# Shaping an antibody against a CHAT domain-containing protein

The surface this antibody Fv covers is a mostly helical patch near the start of the target sequence, where hydrophobic side chains lie among polar and charged ones. The target is a CHAT domain-containing protein from Mesorhizobium, possibly just one domain of it. All structures and binding changes here are computed predictions, not experimental observations.

Target sequence: MKTVHIIDCHYAKDYYHDKHEGPILQQLLKAFNIHSDYRITLDRKHFREAVVQANKAKCDVLHIAGHGNGDGIASSSGRGSLLWADFVEMFQGSDPAPKILVMSTCCGASSGLGRAFSRSTNRPKLIIGSSDARYFDDYVAAWALLYRRLNCKDIDIEAMQQVLAKICAVVHKSFRYLGWDDERERYVRYPSKRTRFDVVERE

Starting antibody: VH: QVQLQQSGAELARPGASVKLSCKASGYTFTISSFQWLKQRPGQGLEWIGAIFPILDFTKFTQKFKDKATLTADKSSTTAYMQLSSLASEDSAVYYCARESPISGFNMYWGQGTTLTVSS VL: QAVVTQESALTTSPGETVTLTCRSSTGAVTKGNYANWVQEKPDHLFTGLIGGTSSRTPGVPARFSGSLIGDKAALIITGAQTEDEAIYFCALWYNGQYVFGGGTKLTVL

Here is the predicted structure of the unmutated complex.
Amino acid sequence: MKTVHIIDCHYAKDYYHDKHEGPILQQLLKAFNIHSDYRITLDRKHFREAVVQANKAKCDVLHIAGHGNGDGIASSSGRGSLLWADFVEMFQGSDPAPKILVMSTCCGASSGLGRAFSRSTNRPKLIIGSSDARYFDDYVAAWALLYRRLNCKDIDIEAMQQVLAKICAVVHKSFRYLGWDDERERYVRYPSKRTRFDVVERE
Amino acid sequence: QVQLQQSGAELARPGASVKLSCKASGYTFTISSFQWLKQRPGQGLEWIGAIFPILDFTKFTQKFKDKATLTADKSSTTAYMQLSSLASEDSAVYYCARESPISGFNMYWGQGTTLTVSS
Amino acid sequence: QAVVTQESALTTSPGETVTLTCRSSTGAVTKGNYANWVQEKPDHLFTGLIGGTSSRTPGVPARFSGSLIGDKAALIITGAQTEDEAIYFCALWYNGQYVFGGGTKLTVL
Repeated sequence: MKTVHIIDCHYAKDYYHDKHEGPILQQLLKAFNIHSDYRITLDRKHFREAVVQANKAKCDVLHIAGHGNGDGIASSSGRGSLLWADFVEMFQGSDPAPKILVMSTCCGASSGLGRAFSRSTNRPKLIIGSSDARYFDDYVAAWALLYRRLNCKDIDIEAMQQVLAKICAVVHKSFRYLGWDDERERYVRYPSKRTRFDVVERE
Repeated sequence: QVQLQQSGAELARPGASVKLSCKASGYTFTISSFQWLKQRPGQGLEWIGAIFPILDFTKFTQKFKDKATLTADKSSTTAYMQLSSLASEDSAVYYCARESPISGFNMYWGQGTTLTVSS
Repeated sequence: QAVVTQESALTTSPGETVTLTCRSSTGAVTKGNYANWVQEKPDHLFTGLIGGTSSRTPGVPARFSGSLIGDKAALIITGAQTEDEAIYFCALWYNGQYVFGGGTKLTVL
């Protein structure tokens, strides 16, 4: 059975405005016969504990829900930001990082996060998110499409590319995955919409 | 402290259809699922199916996939079950139960609707 | 075709701790089966007690708890009371469906 750990670090005001990504996701995952663990985190200490527990549990997917930008994740308390380097540091330990990291944060599939994980020996194989800021409804729609495919026994590269193409067409073109390339020792982006002059689609 | 209000007792003839309702109170309708169950006298609980209003997604046992239709109306916060081609074995008490992840997937049960199918 | 098995009947006394179990034919019960416990009292009064294996429904007395014990889901009543005499069903989530057990009749004497 596939497992998803959800760490929710949205602002308190998001909950007052009925922006319940975590609970919505849990219901969708149950409907897709995917087990989920859900944790709301109020500060950096609790966020670190949730990441450590996700690694220890060896979950298939770690799903981060909250606000962010190209440099990191916004604190749910509204006090400061968790920069990518600090976020990546939380994965370092004796337990392996989850294979798939879903960033339901603005700019979550940024080159900055990919570079930060590239400096680490403990990293996810796939990082999935958007390259820009998206509305709450865009993220919910994208993840419904994504996790519908995770109901399959195994995720292959062709299936992931197909579901991401649907997300790009139906929701928004900024959705991406960053896939670790063992030979090149870096993350490679899909889809690559910027390569009009490059021979290689990967960076 | 009733979370769900089900429609009243139904009397139907064989071959007819009936539509049962389950009115939910509260503001968590779209993130809830609504489970439907059947209990005949002297028998245990039988799960019919569920609707997940967030996507209009439905699940059924094989036995009920051609018997039951589940719908939900977000504006009235009401879940519905229609039973078709009624027969005497459809005589039972039917329950809806609301399940929400916010409360840890606890079920909140309606009071039941008695359906009697008689010739 | 999953089958969920419960004790058909159990007898206890006021103040005693009693454990009801819920076994799956497909293997060990896990958190991914979202074990659900419901109490049936006379006149078809159904009350959800436990969801998601261990989450007690608000308003349900603290003497009711849920857990996984060995390969089974369990409902534990710590300090049973006479009003706890009822039928207790468990349900397990499999392949997008709940499967209900046959129910346990609890007698409190």

Antibody residues are marked VH or VL and numbered sequentially along each chain. Each round mutates the template, meaning the best design so far, and is compared with it.

## Round 1: VL Y34->K, W93->R, G96->R and Y98->N

Problem: VL Y34, W93 and Y98 all pack against target K30, and the latter two also hydrogen-bond to it. VL G96 grazes target N33. What happens when they become K, R, N and R, respectively?

Solution: The variant is far less likely to bind, by the model, and is set aside. No reliable pose emerges. Replacing a lysine's aromatic surroundings with mostly positive side chains plausibly costs packing and adds repulsion.

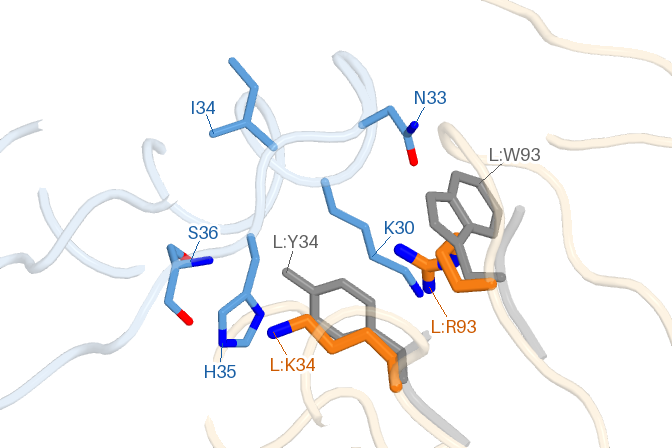
VL Y34->K and W93->R on the template's pose near target K30 and N33 to S36, with old side chains gray, new ones orange and target residues blue. These views use one predicted model apiece and draw its polar contacts as dashes; only those that persist from model to model count as bonds in the text.

## Round 2: VH I102->L

Problem: VH I102, in CDR-H3, rests on target P23. How does its isomer leucine fare?

Solution: The mutation is predicted to be neutral, and the template stays. Leucine still meets P23, although VH I31 loses its packing on target I24. The two similar hydrophobic side chains seem interchangeable here.

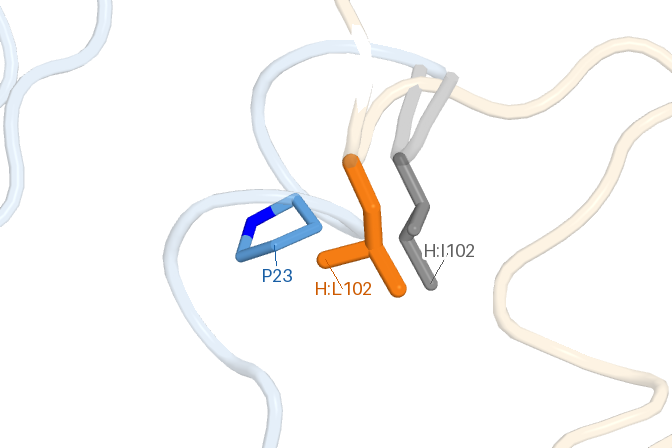
VH I102->L beside target P23.

## Round 3: VH I31->V

Problem: VH I31, in CDR-H1, packs on target I24 and makes a backbone hydrogen bond to target Q27. Does it matter if valine shortens it by one carbon?

Solution: Valine is predicted to be tolerated, without a gain, so isoleucine remains. Both contacts survive, and valine also touches target P23. A bond made through the backbone probably depends little on this side chain's length.

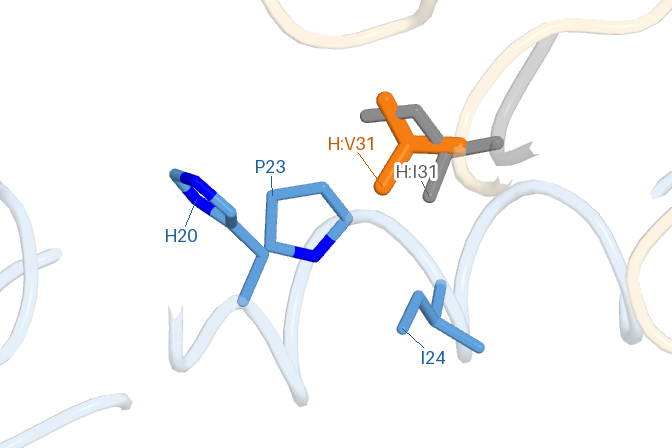
VH I31->V with target H20, P23 and I24.

## Round 4: VH F105->Q

Problem: The ring of VH F105, in CDR-H3, lies against target Q26 and K30. What does a polar glutamine do there?

Solution: It is predicted to destabilize the complex severely and is dropped. The model cannot place the variant with confidence. A flexible amide is probably a poor substitute for a flat, nonpolar face against the carbon stems of those target residues.

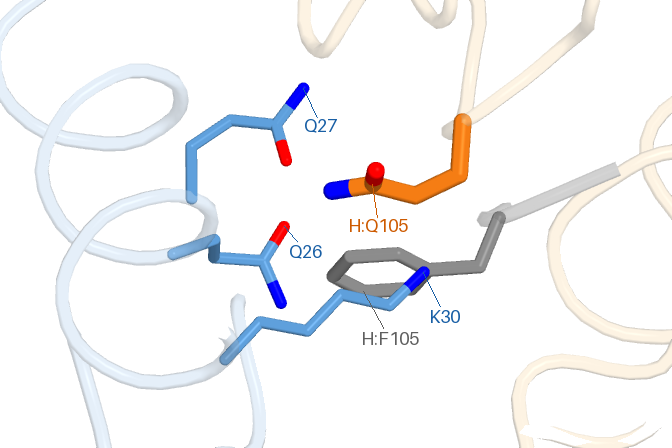
VH F105->Q with target Q26, Q27 and K30.

## Round 5: VH F52->P, L55->F and S100->R

Problem: VH F52 packs on target Q27 and A31, VH L55 meets target L28, and VH S100 only brushes Q27. What follows from proline, phenylalanine and arginine in their places?

Solution: This design is predicted to bind much worse, leaving the template unchanged. It has no dependable pose. Proline may distort CDR-H2, or the two larger residues may crowd the helix, but these effects cannot be separated.

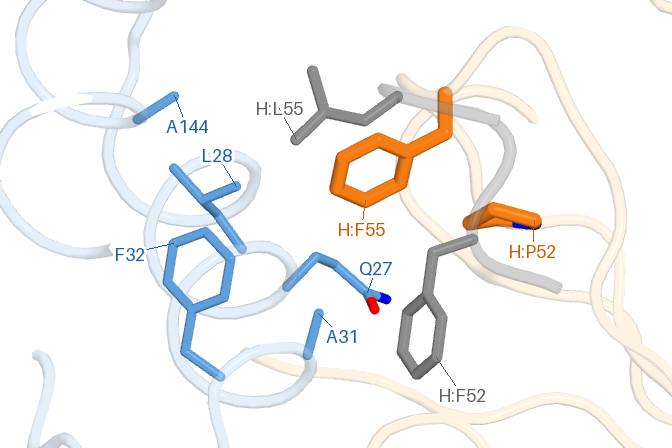
VH L55->F and F52->P near target Q27, L28, A31 and F32.

## Round 6: VH S32->Q, K59->V and F105->Q

Problem: VH S32 and K59 make glancing contact with target Q27 and A31, respectively, while VH F105 packs on target Q26 and K30. How does the glutamine at 105 fare alongside S32->Q and K59->V?

Solution: The trio is predicted to be highly deleterious and is discarded, again without a convincing pose. F105->Q alone could account for this. The other mutations evidently do not rescue it.

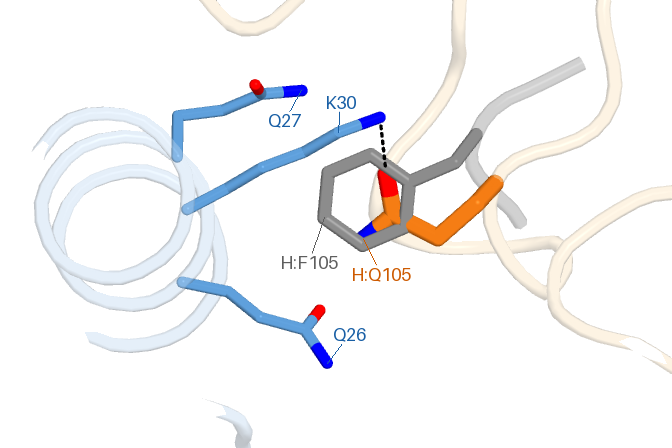
VH F105->Q beside target Q26, Q27 and K30.

## Round 7: VH T28->S, VH I102->K and VL G96->A

Problem: VH T28 has no steady target contact, VH I102 sits on target P23, and VL G96 skims target N33. What do serine, lysine and alanine bring?

Solution: Together they are predicted to stabilize the complex, and all three enter the template. VH S28 still lacks a steady partner, VH K102 keeps the P23 contact, and VL A96 lightly touches target A31 as well as N33. Such small contact changes do not explain the gain or single out a mutation.

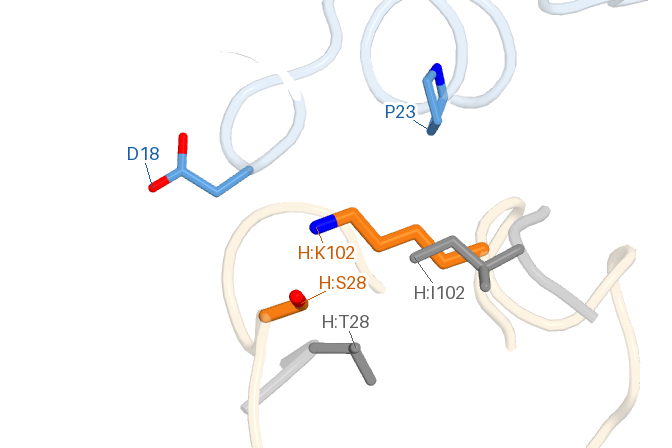
VH I102->K and T28->S, with target D18 and P23.

## Round 8: VH E99->D, VH F105->H and VL Y34->R

Problem: VH E99 forms a salt bridge with target K30 and a backbone hydrogen bond to target Q27. VH F105 and VL Y34 pack on K30. What if they become aspartate, histidine and arginine?

Solution: The model rates binding as far less likely, and the template stands. With no trustworthy pose, one can only infer that a shorter acid, a more polar ring and an added positive charge collectively suit K30 poorly.

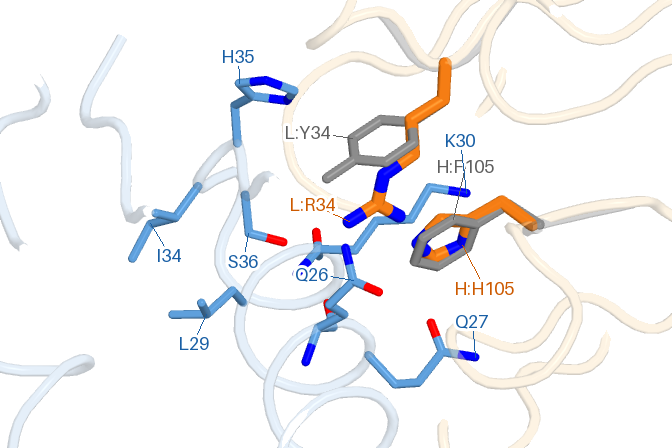
VL Y34->R and VH F105->H on the template's pose, around target Q26, Q27, K30 and S36.

## Round 9: VH S33->N

Problem: VH S33 lies just within reach of target Q27. What does the longer asparagine change?

Solution: Predicted binding is about the same, so serine stays. The asparagine hydrogen-bonds to Q27, and VL T30, K31 and G32 gain contacts with target M1, H35 and N33, respectively. However, VH F52 leaves target A31 and VH E99 loses its bond to Q27. The gains and losses may simply cancel.

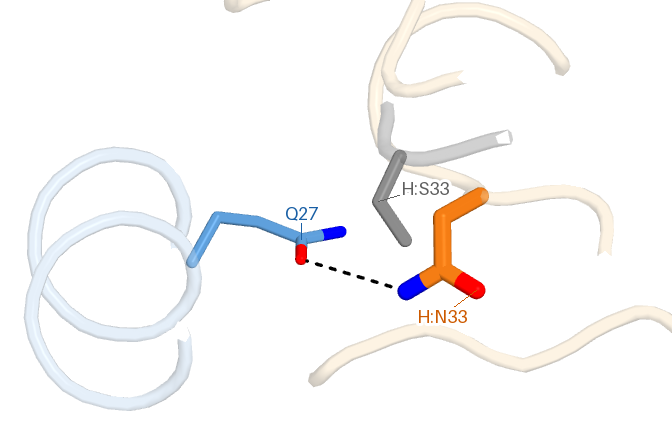
VH S33->N beside target Q27.

## Round 10: VH F52->Y, L55->V, K102->Y and N106->A

Problem: VH F52 covers target Q27 and A31, VH L55 touches target L28, and VH K102 touches target P23. VH N106 has no regular partner. What results from tyrosine, valine, tyrosine and alanine, in that order?

Solution: The set is predicted to be advantageous and becomes the template. VH Y52 and V55 keep their predecessors' contacts, and VH A106 makes no steady ones. VH Y102 packs on target D18, H20, P23 and I24 and hydrogen-bonds to the backbone of D18 and H20.

Elsewhere, VH F57 gains target R148 and VH F105 gains Q27, while VH E99 loses its bond to Q27. The wider reach of Y102 is a plausible contributor, though this round does not isolate it.

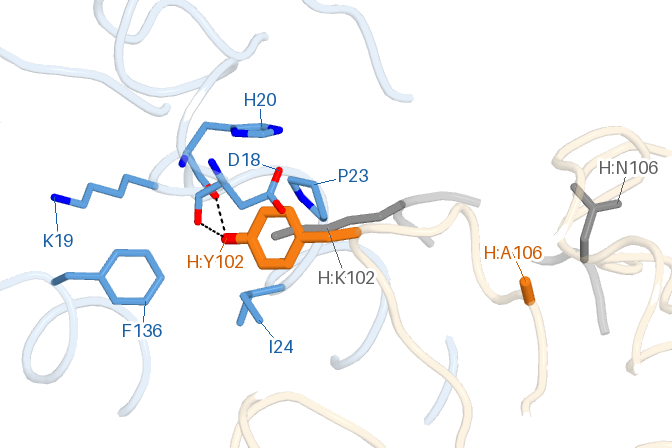
VH K102->Y and N106->A, with target D18, H20, P23 and I24.

## Round 11: VH F105->V

Problem: VH F105 now spans target Q26, Q27 and K30. How does valine, smaller but still hydrophobic, compare?

Solution: Valine is predicted to be very damaging, so phenylalanine is retained. It only grazes K30, and VH I31 loses its backbone bond to Q27. Taken with the glutamine result, this suggests the position needs both breadth and a nonpolar face.

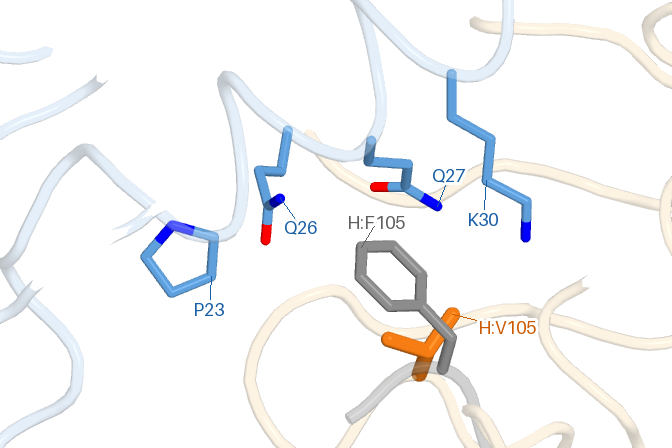
VH F105->V with target P23, Q26, Q27 and K30.

## Round 12: VH S33->D, VH V55->I, VH E99->R and VL Y98->W

Problem: VH S33 brushes target Q27, and VH V55 packs on target L28. VH E99 pairs with the charge of target K30, to which VL Y98 hydrogen-bonds. What do aspartate, isoleucine, arginine and tryptophan do in these places?

Solution: A large destabilization is predicted, and none is kept. The pose is too uncertain to yield contacts. Reversing the charge opposite K30 and removing the tyrosine hydroxyl are likely suspects, but neither is tested alone.

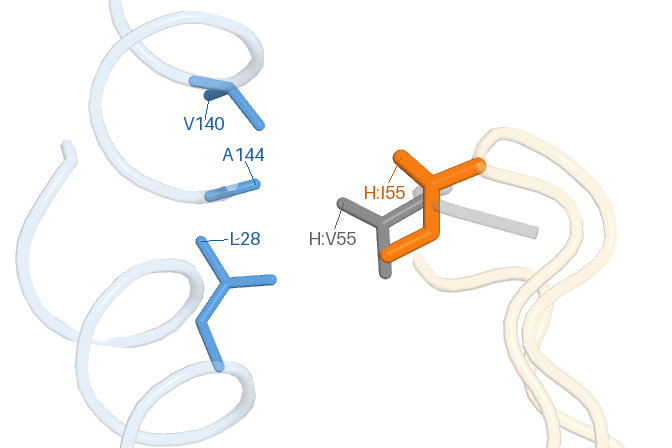
VH V55->I on the template's pose near target L28, V140 and A144.

## Round 13: VH Y102->T

Problem: VH Y102 reaches from target P23 and I24 to the loop holding target D18 and H20. What happens with threonine, which also carries a hydroxyl?

Solution: The variant is predicted to bind worse, and tyrosine stays. Threonine retains only P23, and VH F57 loses a contact with target F32. Threonine is probably too short to reach the loop's backbone, which supports a role for Y102 in the round 10 gain.

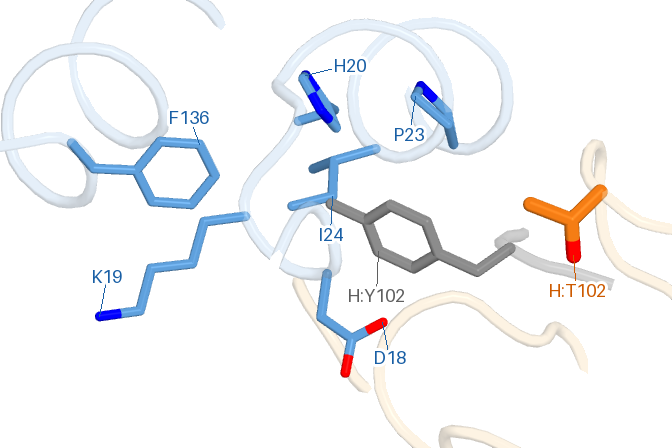
VH Y102->T with target D18, H20, P23 and I24.

## Round 14: VH S32->T, VH Y102->R and VL W93->K

Problem: VH S32 skims target Q27, and VH Y102 engages target D18, H20, P23 and I24. VL W93 packs on target K30 and hydrogen-bonds to its backbone. How do threonine, arginine and lysine perform instead?

Solution: The combination is predicted to be strongly deleterious and is not adopted. No credible pose is found. Losing two well-connected rings and placing a lysine beside K30 could both contribute. Positive charge at VH 102 is a weaker explanation, since lysine there is part of the round 7 gain.

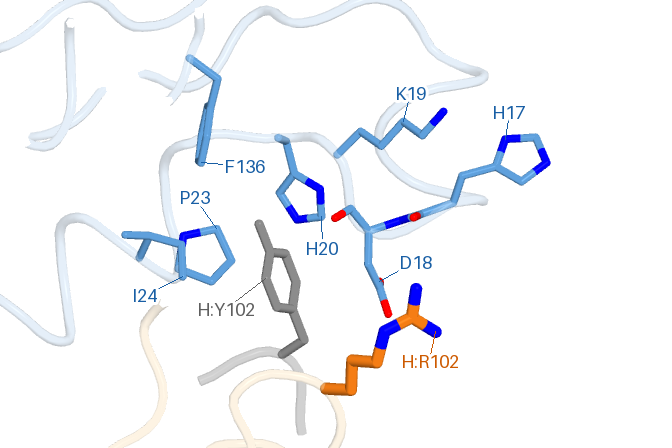
VH Y102->R on the template's pose near target D18, H20, P23 and I24.

## Round 15: VL Y34->R

Problem: VL Y34, in CDR-L1, lies against target K30. What does arginine do as the sole mutation?

Solution: By the model, the variant is much less likely to bind and has no settled pose, so tyrosine remains. Lost ring packing and repulsion from K30 are plausible causes. Both also fit rounds 1 and 8, which put a positive residue here.

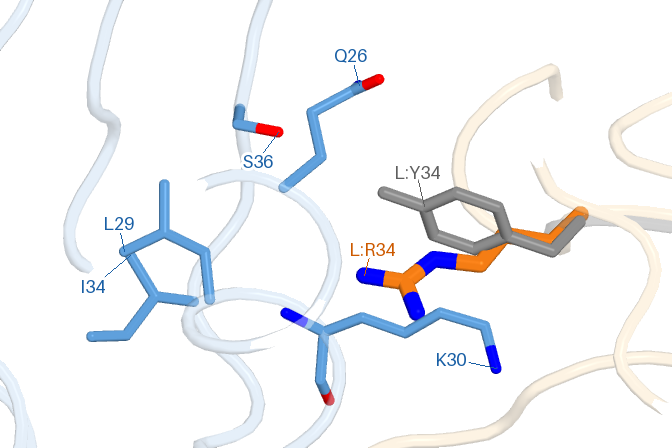
VL Y34->R on the template's pose beside target Q26, L29, K30, I34 and S36.

## Round 16: VL G32->N

Problem: VL G32, in CDR-L1, has no side chain and no lasting target contact. What is the effect of asparagine?

Solution: It is predicted to be beneficial and joins the template. VL N32 packs on target H35 and hydrogen-bonds to the backbone of target S36. VL Y34 also bonds to S36, and VH I54 and V55 gain packing on target L28 and A141, respectively. VL A96 loses a backbone bond to target N33. The amide likely helps by extending the interface onto the strand beyond the helix.

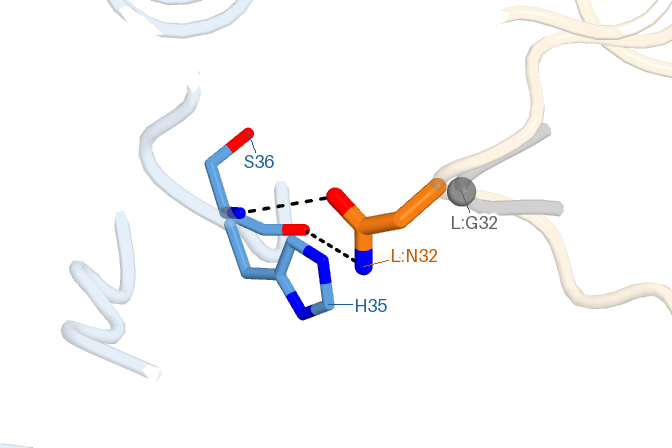
VL G32->N with target H35 and S36.

## The resulting design

The round 16 design is the best overall. It is predicted to bind far better than the start, with a confidently modelled interface. It carries VH T28->S, F52->Y, L55->V, I102->Y and N106->A, plus VL G32->N and G96->A.

Final antibody: VH: QVQLQQSGAELARPGASVKLSCKASGYSFTISSFQWLKQRPGQGLEWIGAIYPIVDFTKFTQKFKDKATLTADKSSTTAYMQLSSLASEDSAVYYCARESPYSGFAMYWGQGTTLTVSS VL: QAVVTQESALTTSPGETVTLTCRSSTGAVTKNNYANWVQEKPDHLFTGLIGGTSSRTPGVPARFSGSLIGDKAALIITGAQTEDEAIYFCALWYNAQYVFGGGTKLTVL

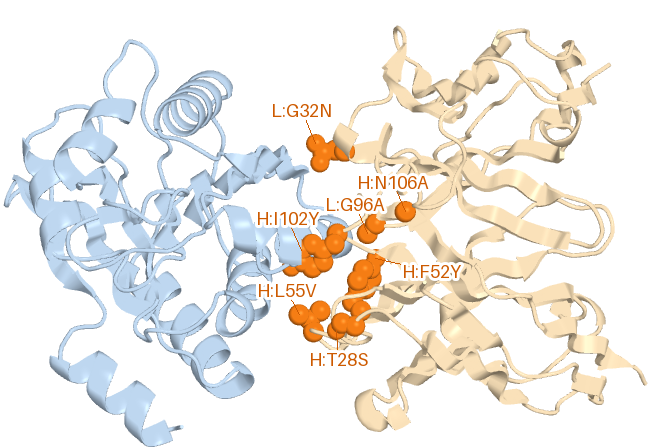
The final complex, with the target pale blue, the binder pale orange and side chains that differ from the start as orange spheres.

## What this target wants

The predictions favor enclosing target K30 with the aromatic rings of VH F105 and VL Y34, W93 and Y98, with the acid of VH E99 as its charge partner. Single mutations support F105 and Y34 directly. The case for the others rests on contacts and combined mutations.

Along the helix, the model favors hydrophobic packing: isoleucine or valine at VH 31 against target I24, a ring at VH 52 over target Q27 and A31, and aliphatic residues at VH 54 and 55 against target L28. At the edges, it favors side chains that reach the target's backbone, with VH Y102 at the D18 and H20 loop and VL N32 at S36.

The predictions argue against adding positive charge around K30, putting a small or polar residue at VH 105, or shortening VH Y102.